Antibody replacements against a Polynucleobacter RelE/ParE family toxin

The antibody Fv covers a mostly helical patch on its target, a type II toxin-antitoxin system RelE/ParE family toxin from Polynucleobacter. Two helical stretches meet there at a glycine turn, presenting both hydrophobic and charged side chains.

Target sequence: MISKKLILLDFANRDADKIIKDTVCDYGLAASLKLIDELEKSLRRIGRYPKLGSLRIGQEISFDNLRSYALKKAPYIIFYLEHEEYIGVIRILHQKQDIPFWLENLG

Starting design: VH: QVQLVQSGAEVKKPGASVKVSCETSGYTFTSHLISWVRQAPGHGLEWMGWIKPSSGYTNYAQKLQGRVTMTTDTSTSTAYMELRSLRSDDTAVYYCAREQDGDLSLAYWGQGTLVTVSS VL: DIQMTQSPSSVSASVGDRVTITCRASQGIKNDLAWFQHKPGKAPKLLIYAASSLQSGVPSRFSGSGSGTDFTLTISSLQPEDFATYYCQQYWSPSFTFGQGTRLEIK

Structure prediction before any mutation:
């Protein structure tokens, strides 16, 4: 099985950067490195198995084909769309954030 | 039985570059950070930066930012440190070091590489 | 960057003496602090990690204590082979920093 190319879009990149910076500030470098490892592992799984992410949140907010993948060891959810040639990660949000609000403000 | 073996001593002129290698064995190369540390004669230990081999992510000491590049080759389990625009005060012994299991302390060290910068 | 300040800069002591070296961080680092012994012509040797954990193969006369900003390395009974320079290092922040070193001279 071949992994599909995965791209973090602009908002997702900014989300990841903020999450890493906040983790360093609050919990130190060791915690942030563990979070980076968990994030990288999750992104590799999404690339290999694009249909693993749930469609449930997308259906609730009428966002067609939006998939969500919850990290196993951190309270974050990866939101992505599968395209023909690539996977676009559009947001990475804390599970306690107002998810509909942040996804609606993409455009 | 973790081992870090560094390349040999180098003599360079000011303005040149040097690239020191650190070949690792006895563990999964991508599982740990590699740090580079140097000591100039008459000076203390100076941390230069680290690299995360699994992603290529690096963090450099601010005073070396713009002059240092750390890279890895996972196929040979080797880390590299390149220092550019060398000055006489870059004369030092350069070490690579690997973090401990479950802690970021530098438990395993290479033998050191003397780099001499003289005109 | 987090500054690490060691005291004293040097100490002269006799075999059998108890020696104490201190290290102060410019901000809280919890217990992410290591102590190293460095002898001319050799790589630095990790003595203590996580502020108080003794590294494997290090004699029990070495001990570490402290947390937050103030840390101590103690050698309970100085031996001739303990002539060296000792460094603390923090690894809480992404930019690791060493103290300036304490040179231990045997009388």
């Amino acid at each position: 099985m071949i992994s599909k190319k995965l791209i973090l879009l602009d908002f997702a990149n900014r989300d990841a950067d903020k999450i890493i910076k906040d983790t360093v500030c609050d919990y130190g470098l060791a915690a942030s490195l563990k979070l980076i490892d968990e994030l990288e592992k999750s992104l590799r799984r999404i690339g290999r198995y694009p249909k693993l992410g749930s469609l449930r949140i997308g259906q609730e907010i009428s966002f067609d084909n939006l998939r969500s993948y919850a990290l196993k060891k951190a309270p974050y959810i990866i939101f992505y769309l599968e395209h023909e040639e690539y996977i676009g990660v559009i947001r990475i949000l804390h599970q306690k954030q107002d998810i509909p609000f942040w996804l609606e403000n993409l455009g | 039985q973790v081992q870090l073996v560094q390349s040999g001593a180098e003599v360079k002129k000011p303005g040149a570059s040097v690239k020191v290698s650190c070949e690792t064995s006895g563990y999964t190369f991508t599982s740990h950070l590699i740090s580079w540390v140097r000591q100039a004669p008459g000076h203390g230990l100076e941390w230069m930066g680290w690299i995360k081999p699994s992603s290529g992510y690096t963090n450099y000491a601010q005073k070396l930012q713009g002059r240092v590049t750390m890279t890895t080759d996972t196929s040979t389990s080797t880390a590299y440190m390149e220092l550019r625009s060398l000055r006489s005060d870059d004369t030092a012994v350069y070490y690579c070091a690997r973090e401990q299991d479950g802690d970021l302390s530098l438990a395993y060290w290479g033998q050191g590489t003397l780099v001499t910068v003289s005109s | 960057d987090i500054q690490m300040t060691q005291s004293p800069s040097s100490v002269s002591a006799s075999v059998g003496d108890r020696v104490t070296i201190t290290c102060r961080a410019s901000q809280g680092i919890k217990n992410d602090l290591a102590w190293f012994q460095h002898k001319p012509g050799k790589a630095p040797k990790l003595l203590i990690y996580a502020a108080s954990s003794l590294q494997s193969g290090v004699p029990s006369r070495f001990s570490g204590s402290g947390s937050g900003t103030d840390f101590t390395l103690t050698i309970s009974s100085l031996q001739p082979e303990d002539f060296a320079t000792y460094y603390c290092q923090q690894y809480w922040s992404p930019s690791f920093t060493f103290g300036q070193g304490t040179r231990l001279e045997i009388k």

Numbering is sequential along each chain. Binder residues are marked VH or VL, and unmarked residues belong to the target. All structures and outcomes here come from computation, with nothing measured experimentally.

At the start, target Leu29 is surrounded by VH Trp50, VH Leu104, VL Pro94 and VL Phe96. VH Leu104 also meets Ala30 and joins VH Leu33 against target Leu33, while VL Pro94 reaches Val24. VL Trp92 lies over Tyr27 and Gly28 and makes a backbone-to-backbone hydrogen bond with Leu29. VH Lys52 forms a salt bridge with Asp37.

Trial 1. VH Ser55→Asn/VL Pro94→Phe/VL Phe96→Trp makes predicted binding stronger. In CDR-H2, VH Ser55 only grazes Glu40, whereas the longer asparagine rests against it and forms a hydrogen bond. In CDR-L3, VL Phe94 keeps proline's contacts with Val24 and Leu29 and extends to Ile20 and Lys21. VL Trp96 stays on Leu29. The added hydrogen bond and wider hydrophobic cover probably help, though their shares cannot be separated. This becomes the best design so far.

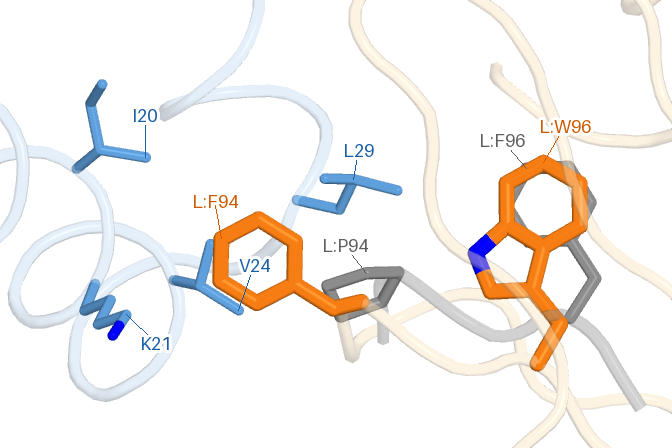
VL Pro94→Phe/VL Phe96→Trp beside Ile20, Lys21, Val24 and Leu29, with old side chains gray, new ones orange and target residues blue. Throughout, dashed lines are the polar contacts of just the one model drawn; the text follows the consensus of the predictions, so the two can differ.

Trial 2. With VH Ser54→His/VL Tyr91→Thr/VL Phe94→Tyr, the design ranks lower. VH His54 gains a hydrogen bond to Glu40, but VH Asn55 no longer rests against that residue and VH Tyr57 leaves Ile36. VL Tyr94 loses Lys21, while VL Thr91 remains as marginal to Leu29 as tyrosine was. The new bond apparently cannot offset the lost packing, and the replacements are dropped.

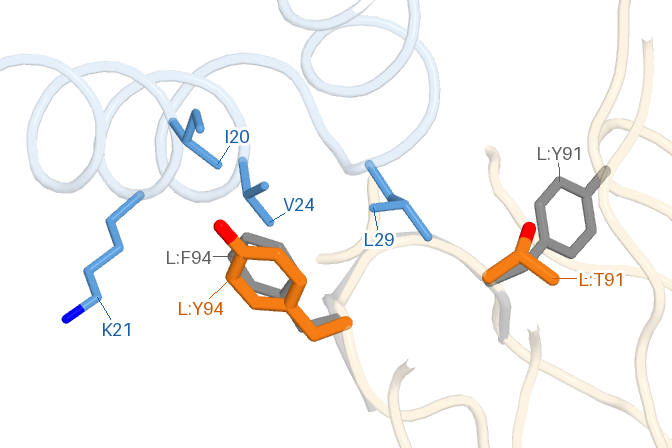
VL Phe94→Tyr/VL Tyr91→Thr with target Ile20, Lys21, Val24 and Leu29.

Trial 3. VH Leu104→Ile/VL Lys30→Ser/VL Phe94→Val gives a poorer predicted binder. VH Ile104, in CDR-H3, retains Leu29, Ala30 and target Leu33, but the short VL Val94 holds only Val24. VL Ser30 gives up a faint touch on Asp26, and VH Tyr57 leaves Ile36. Although VH Ser54 gains a hydrogen bond to Glu40, the reduced hydrophobic cover plausibly matters more. The trial 1 design stays.

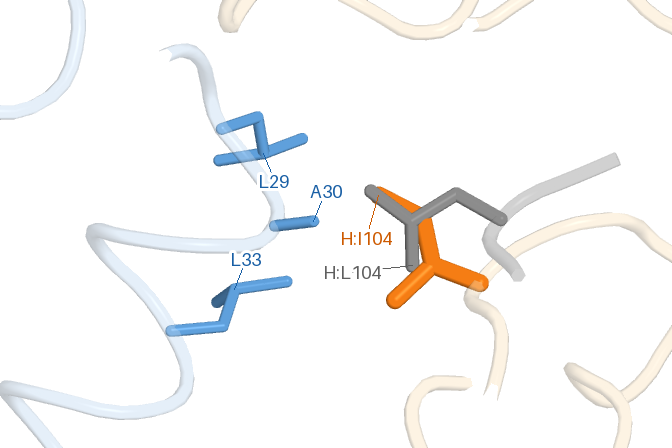
VH Leu104→Ile beside target Leu29, Ala30 and Leu33.

Trial 4. Predicted binding is much weaker after VH Leu33→His/VL Phe94→Ser. No reliable binding arrangement emerges, so the new contacts are unknown. Both replacements put polar groups where hydrophobic side chains met the target, at target Leu33 and along the stretch from Ile20 to Leu29. Either could be responsible, and neither is kept.

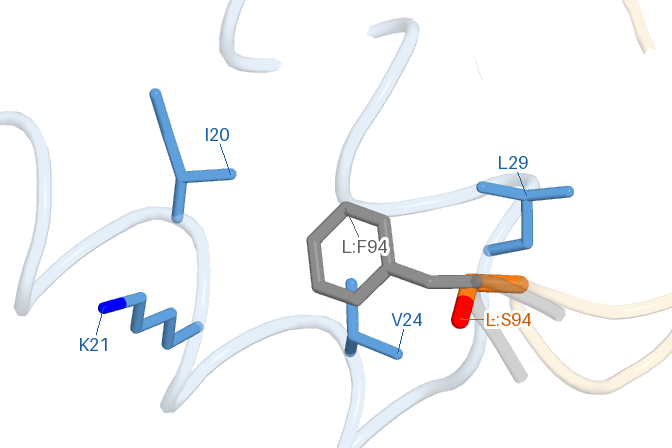
VL Phe94→Ser with target Ile20, Lys21, Val24 and Leu29.

Trial 5. VH Lys52→Ile/VL Trp96→Ile ranks far lower and is discarded. The Fv cannot be placed on the target with confidence. Isoleucine has no charge to continue the salt bridge from VH Lys52 to Asp37, and it offers Leu29 less surface than VL Trp96 does. Both losses are reasonable suspects.

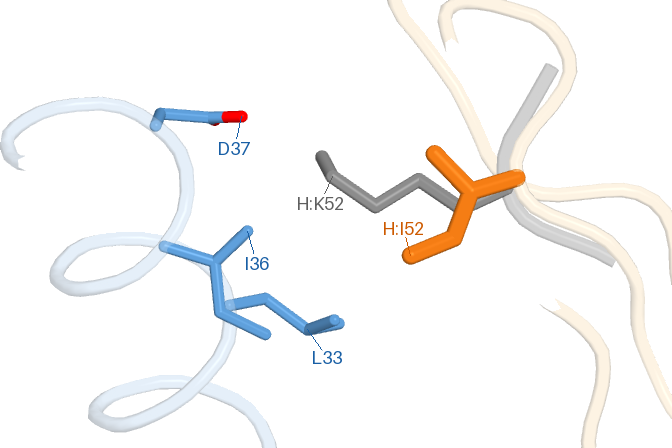
VH Lys52→Ile, overlaid on the earlier design's pose, near target Leu33, Ile36 and Asp37.

Trial 6. The pair VL Trp92→Met/VL Phe94→Trp weakens predicted binding. In the best design so far, VL Trp92 spreads over Asp26, Tyr27 and Gly28. Methionine keeps Gly28 and the backbone bond to Leu29, but a flexible chain seems to cover this turn less well than a broad ring. VL Trp94, despite its size, loses Lys21. Both positions revert.

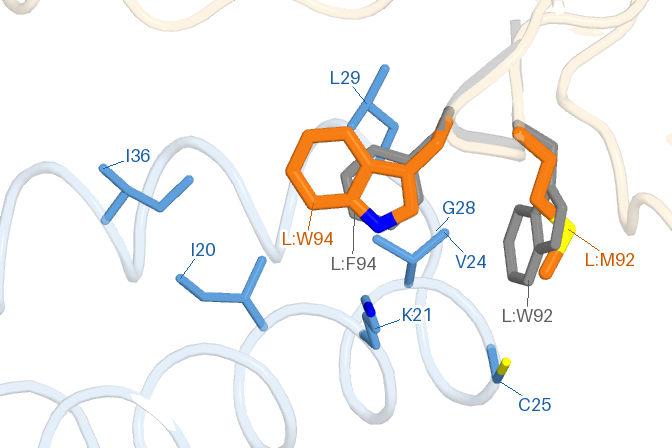
VL Phe94→Trp/VL Trp92→Met with target residues including Ile20, Lys21, Val24, Gly28 and Leu29.

Trial 7. VH Leu104→Val/VL Phe94→Ala yields a much poorer predicted binder. VH Val104 still meets Ala30 and target Leu33 but falls short of Leu29. VL Ala94 merely brushes Val24 and Leu29. Shortening both side chains uncovers Leu29 from two directions, which probably explains the large drop. The pair is rejected.

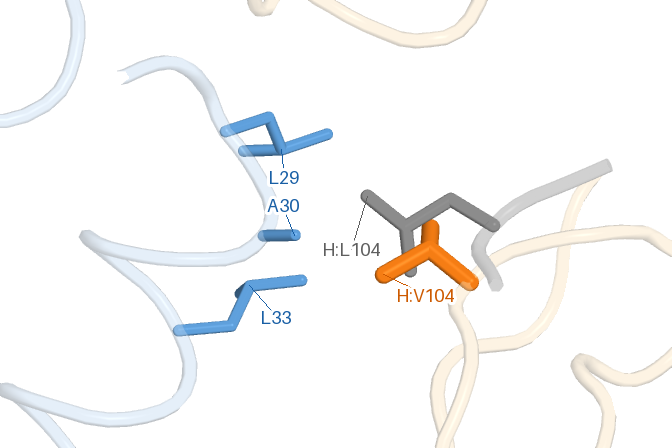
VH Leu104→Val beside target Leu29, Ala30 and Leu33.

Trial 8. After VH Tyr57→Ile/VH Glu99→Gly, the design ranks higher. VH Ile57 lies against Ile36 just as tyrosine did, and neither residue at VH 99 has a lasting target contact, so the contacts do not explain the gain. Isoleucine may fit more snugly, or removing an acid may suit this acidic patch. Both replacements enter the best design so far.

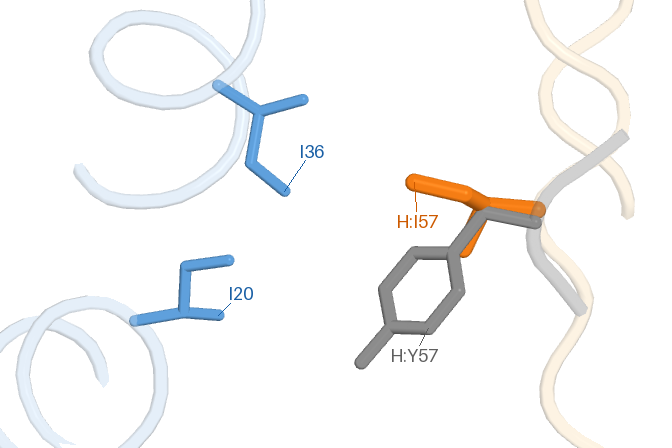
VH Tyr57→Ile with target Ile20 and Ile36.

Trial 9. VH Leu33→Val/VH Leu104→Gln leaves predicted binding far weaker. VH Val33 still reaches target Leu33. VH Gln104 keeps that residue and Ala30 but loses Leu29, as valine did in trial 7. A polar amide is likely a poor match for this hydrophobic spot, though the smaller VH Val33 may share the blame. The trial 8 design stands.

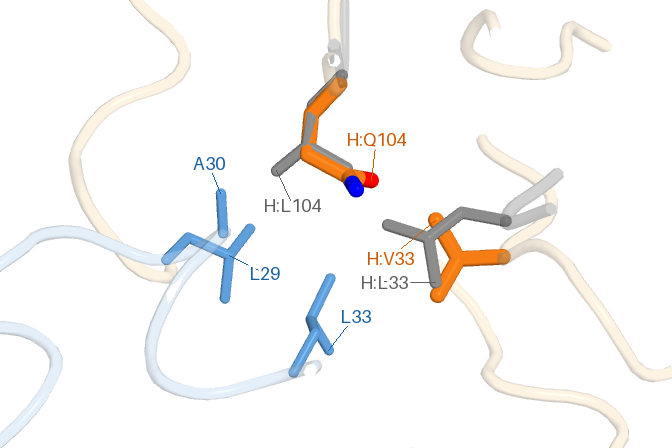
VH Leu104→Gln/VH Leu33→Val beside target Leu29, Ala30 and Leu33.

Trial 10. A better predicted binder results from VH Ser105→Ala/VL Tyr91→His. VH 105 makes no persistent target contact before or after, and VL His91 only skims Leu29, like the tyrosine. The contacts offer no explanation, though an indirect effect on the CDR3 loops is possible. This is now the best design so far.

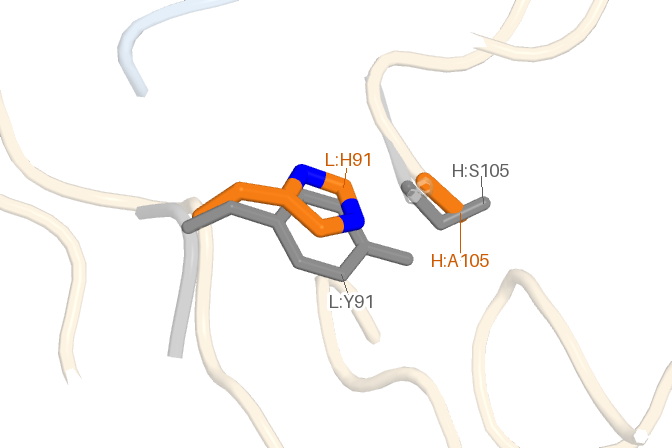
VL Tyr91→His/VH Ser105→Ala, with no target residue close enough to be drawn.

Trial 11. The design carrying VH Ser54→Ala/VH Leu104→Val/VL Ser93→Ile ranks much lower. Its position on the target is too uncertain to read contacts from. The two serines were peripheral, VH Ser54 near Asp37 and VL Ser93 near Val24 and Leu29. Shortening VH Leu104 is therefore the likeliest cause, consistent with trial 7, but it is not isolated. None of these is retained.

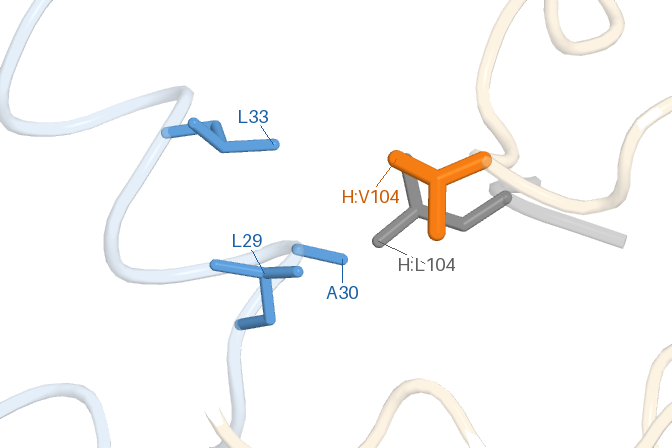
VH Leu104→Val with target Leu29, Ala30 and Leu33.

Trial 12. Predicted binding weakens with VH Leu104→Ile/VL Asp32→Ser. Isoleucine again keeps leucine's partners, while VL Ser32 loses a slight contact with Gly28 and VH Ile57 comes away from Ile36. That distant contact also vanished in trial 3, so branching nearer the backbone at VH 104 might shift how the Fv sits. The trial 10 design remains.

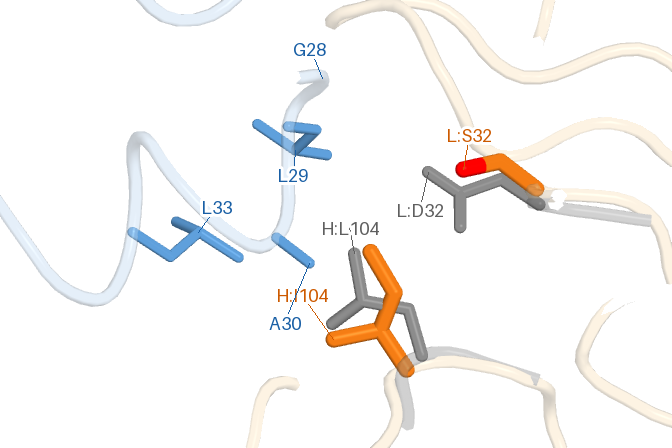
VH Leu104→Ile/VL Asp32→Ser near target Gly28, Leu29, Ala30 and Leu33.

Trial 13. VH Asn55→Ala/VH Leu104→Lys/VL Ser93→Gly is a far poorer predicted binder and is set aside. No dependable complex is modelled. VH Ala55 cannot supply asparagine's hydrogen bond to Glu40, and VH Lys104 would bring a charge among Leu29, Ala30 and target Leu33, where burial is probably costly. VL Gly93 may also loosen its loop.

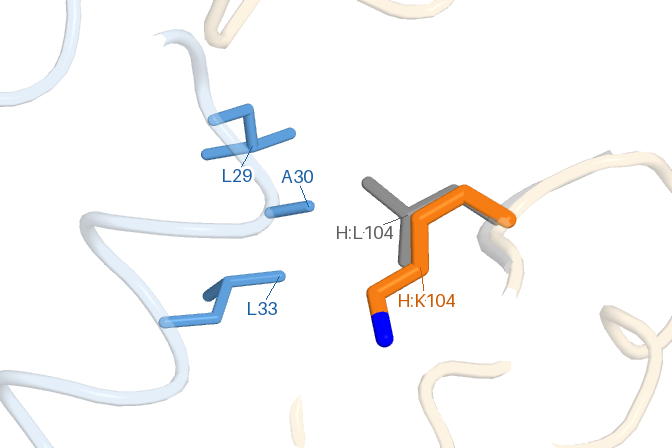
VH Leu104→Lys, overlaid on the earlier design's pose, beside target Leu29, Ala30 and Leu33.

Trial 14. VL Ser93→Arg/VL Phe94→Met ranks lower. VL Arg93 reaches much further than serine, lying against Val24 and Cys25 and hydrogen bonding to the Cys25 backbone, and VH Lys52 gains contact with target Leu33. However, VL Met94 retains only Val24, VL Trp92 leaves Asp26, and VH Ile57 leaves Ile36. These losses appear to outweigh the gains, so the pair is not kept.

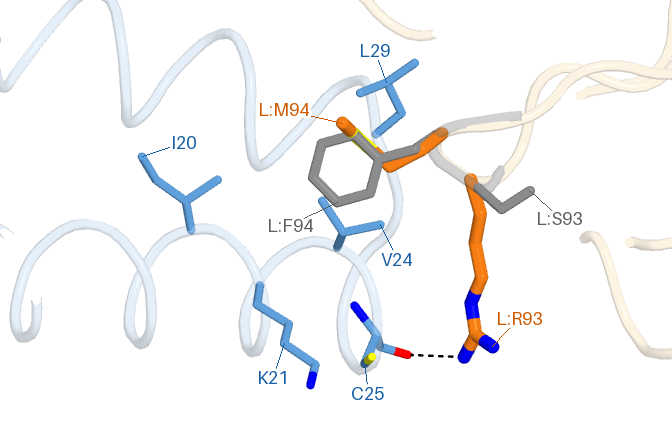
VL Phe94→Met/VL Ser93→Arg with target Ile20, Lys21, Val24, Cys25 and Leu29.

Trial 15. With VH Leu33→Phe/VH Ser54→Gly, predicted binding is much weaker. VH Phe33 still meets target Leu33, and VH Gly54 loses only a glancing contact with Asp37. Nearby, though, VH Lys52 loses its salt bridge and VH Asn55 detaches from Glu40. The bulkier ring or the more flexible glycine may displace CDR-H2 from these acids. The best design so far is unchanged.

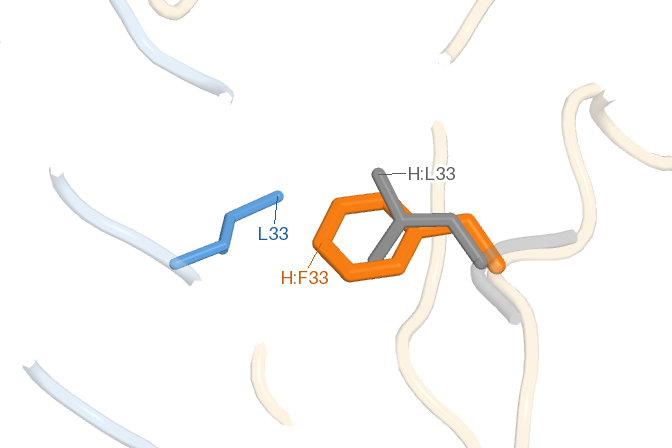
VH Leu33→Phe beside target Leu33.

Trial 16. VH Asn55→Glu/VH Asp103→Ser/VL Lys30→Ile ranks far lower. VH Glu55 still touches Glu40 but trades the hydrogen bond for a negative charge close to Asp37 and Glu40, which should repel. VL Ile30 loses the hydrogen bond that lysine makes to the Asp26 backbone in the best design so far. VH 103 has no regular contact either way, and VH Lys52 gains contact with target Leu33. These replacements are dropped.

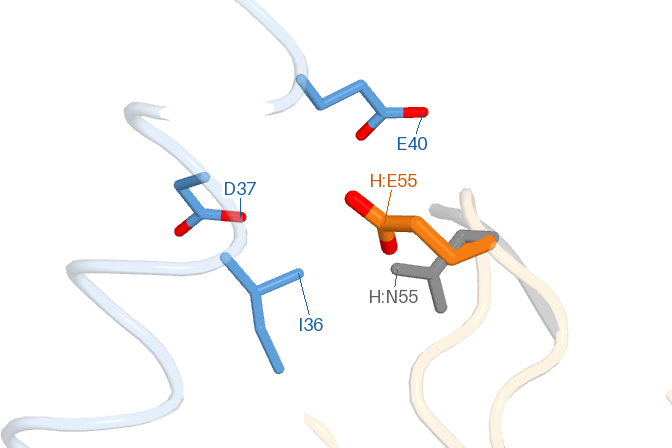
VH Asn55→Glu near target Ile36, Asp37 and Glu40.

The overall best is the trial 10 design, a far better predicted binder than the start, with a confidently modelled interface. It carries VH Ser55→Asn/VH Tyr57→Ile/VH Glu99→Gly/VH Ser105→Ala/VL Tyr91→His/VL Pro94→Phe/VL Phe96→Trp.

Final design: VH: QVQLVQSGAEVKKPGASVKVSCETSGYTFTSHLISWVRQAPGHGLEWMGWIKPSNGITNYAQKLQGRVTMTTDTSTSTAYMELRSLRSDDTAVYYCARGQDGDLALAYWGQGTLVTVSS VL: DIQMTQSPSSVSASVGDRVTITCRASQGIKNDLAWFQHKPGKAPKLLIYAASSLQSGVPSRFSGSGSGTDFTLTISSLQPEDFATYYCQQHWSFSWTFGQGTRLEIK

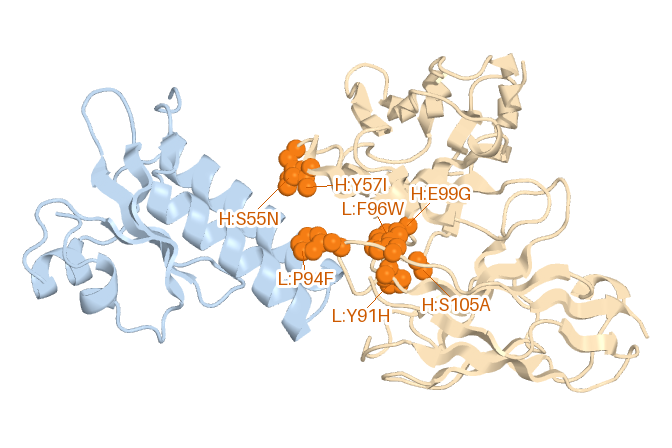
The whole final complex, with the target pale blue, the binder pale orange and side chains that differ from the start as orange spheres.

Every trial combines replacements, so preferences at single positions are inferences. The predictions favor a hydrophobic enclosure for Leu29, built from VH Trp50, VH Leu104, VL Phe94 and VL Trp96. Leucine appears to suit both VH 104 and VH 33 against target Leu33. Phenylalanine is the only residue tried at VL 94 that is seen to span Ile20, Lys21, Val24 and Leu29. Around this core, the favored design has VL Trp92 over the turn, VL Lys30 bonding to the Asp26 backbone and VH Ile57 on Ile36. VH Gly99, VH Ala105 and VL His91 accompany gains without a clear contact role.

At the acidic edge, the predictions favor a positive charge at VH 52 for Asp37 and a neutral hydrogen bond donor at VH 55 for Glu40. They disfavor an acid at VH 55, shorter or polar side chains in the hydrophobic core, and new peripheral hydrogen bonds that come at the expense of existing packing.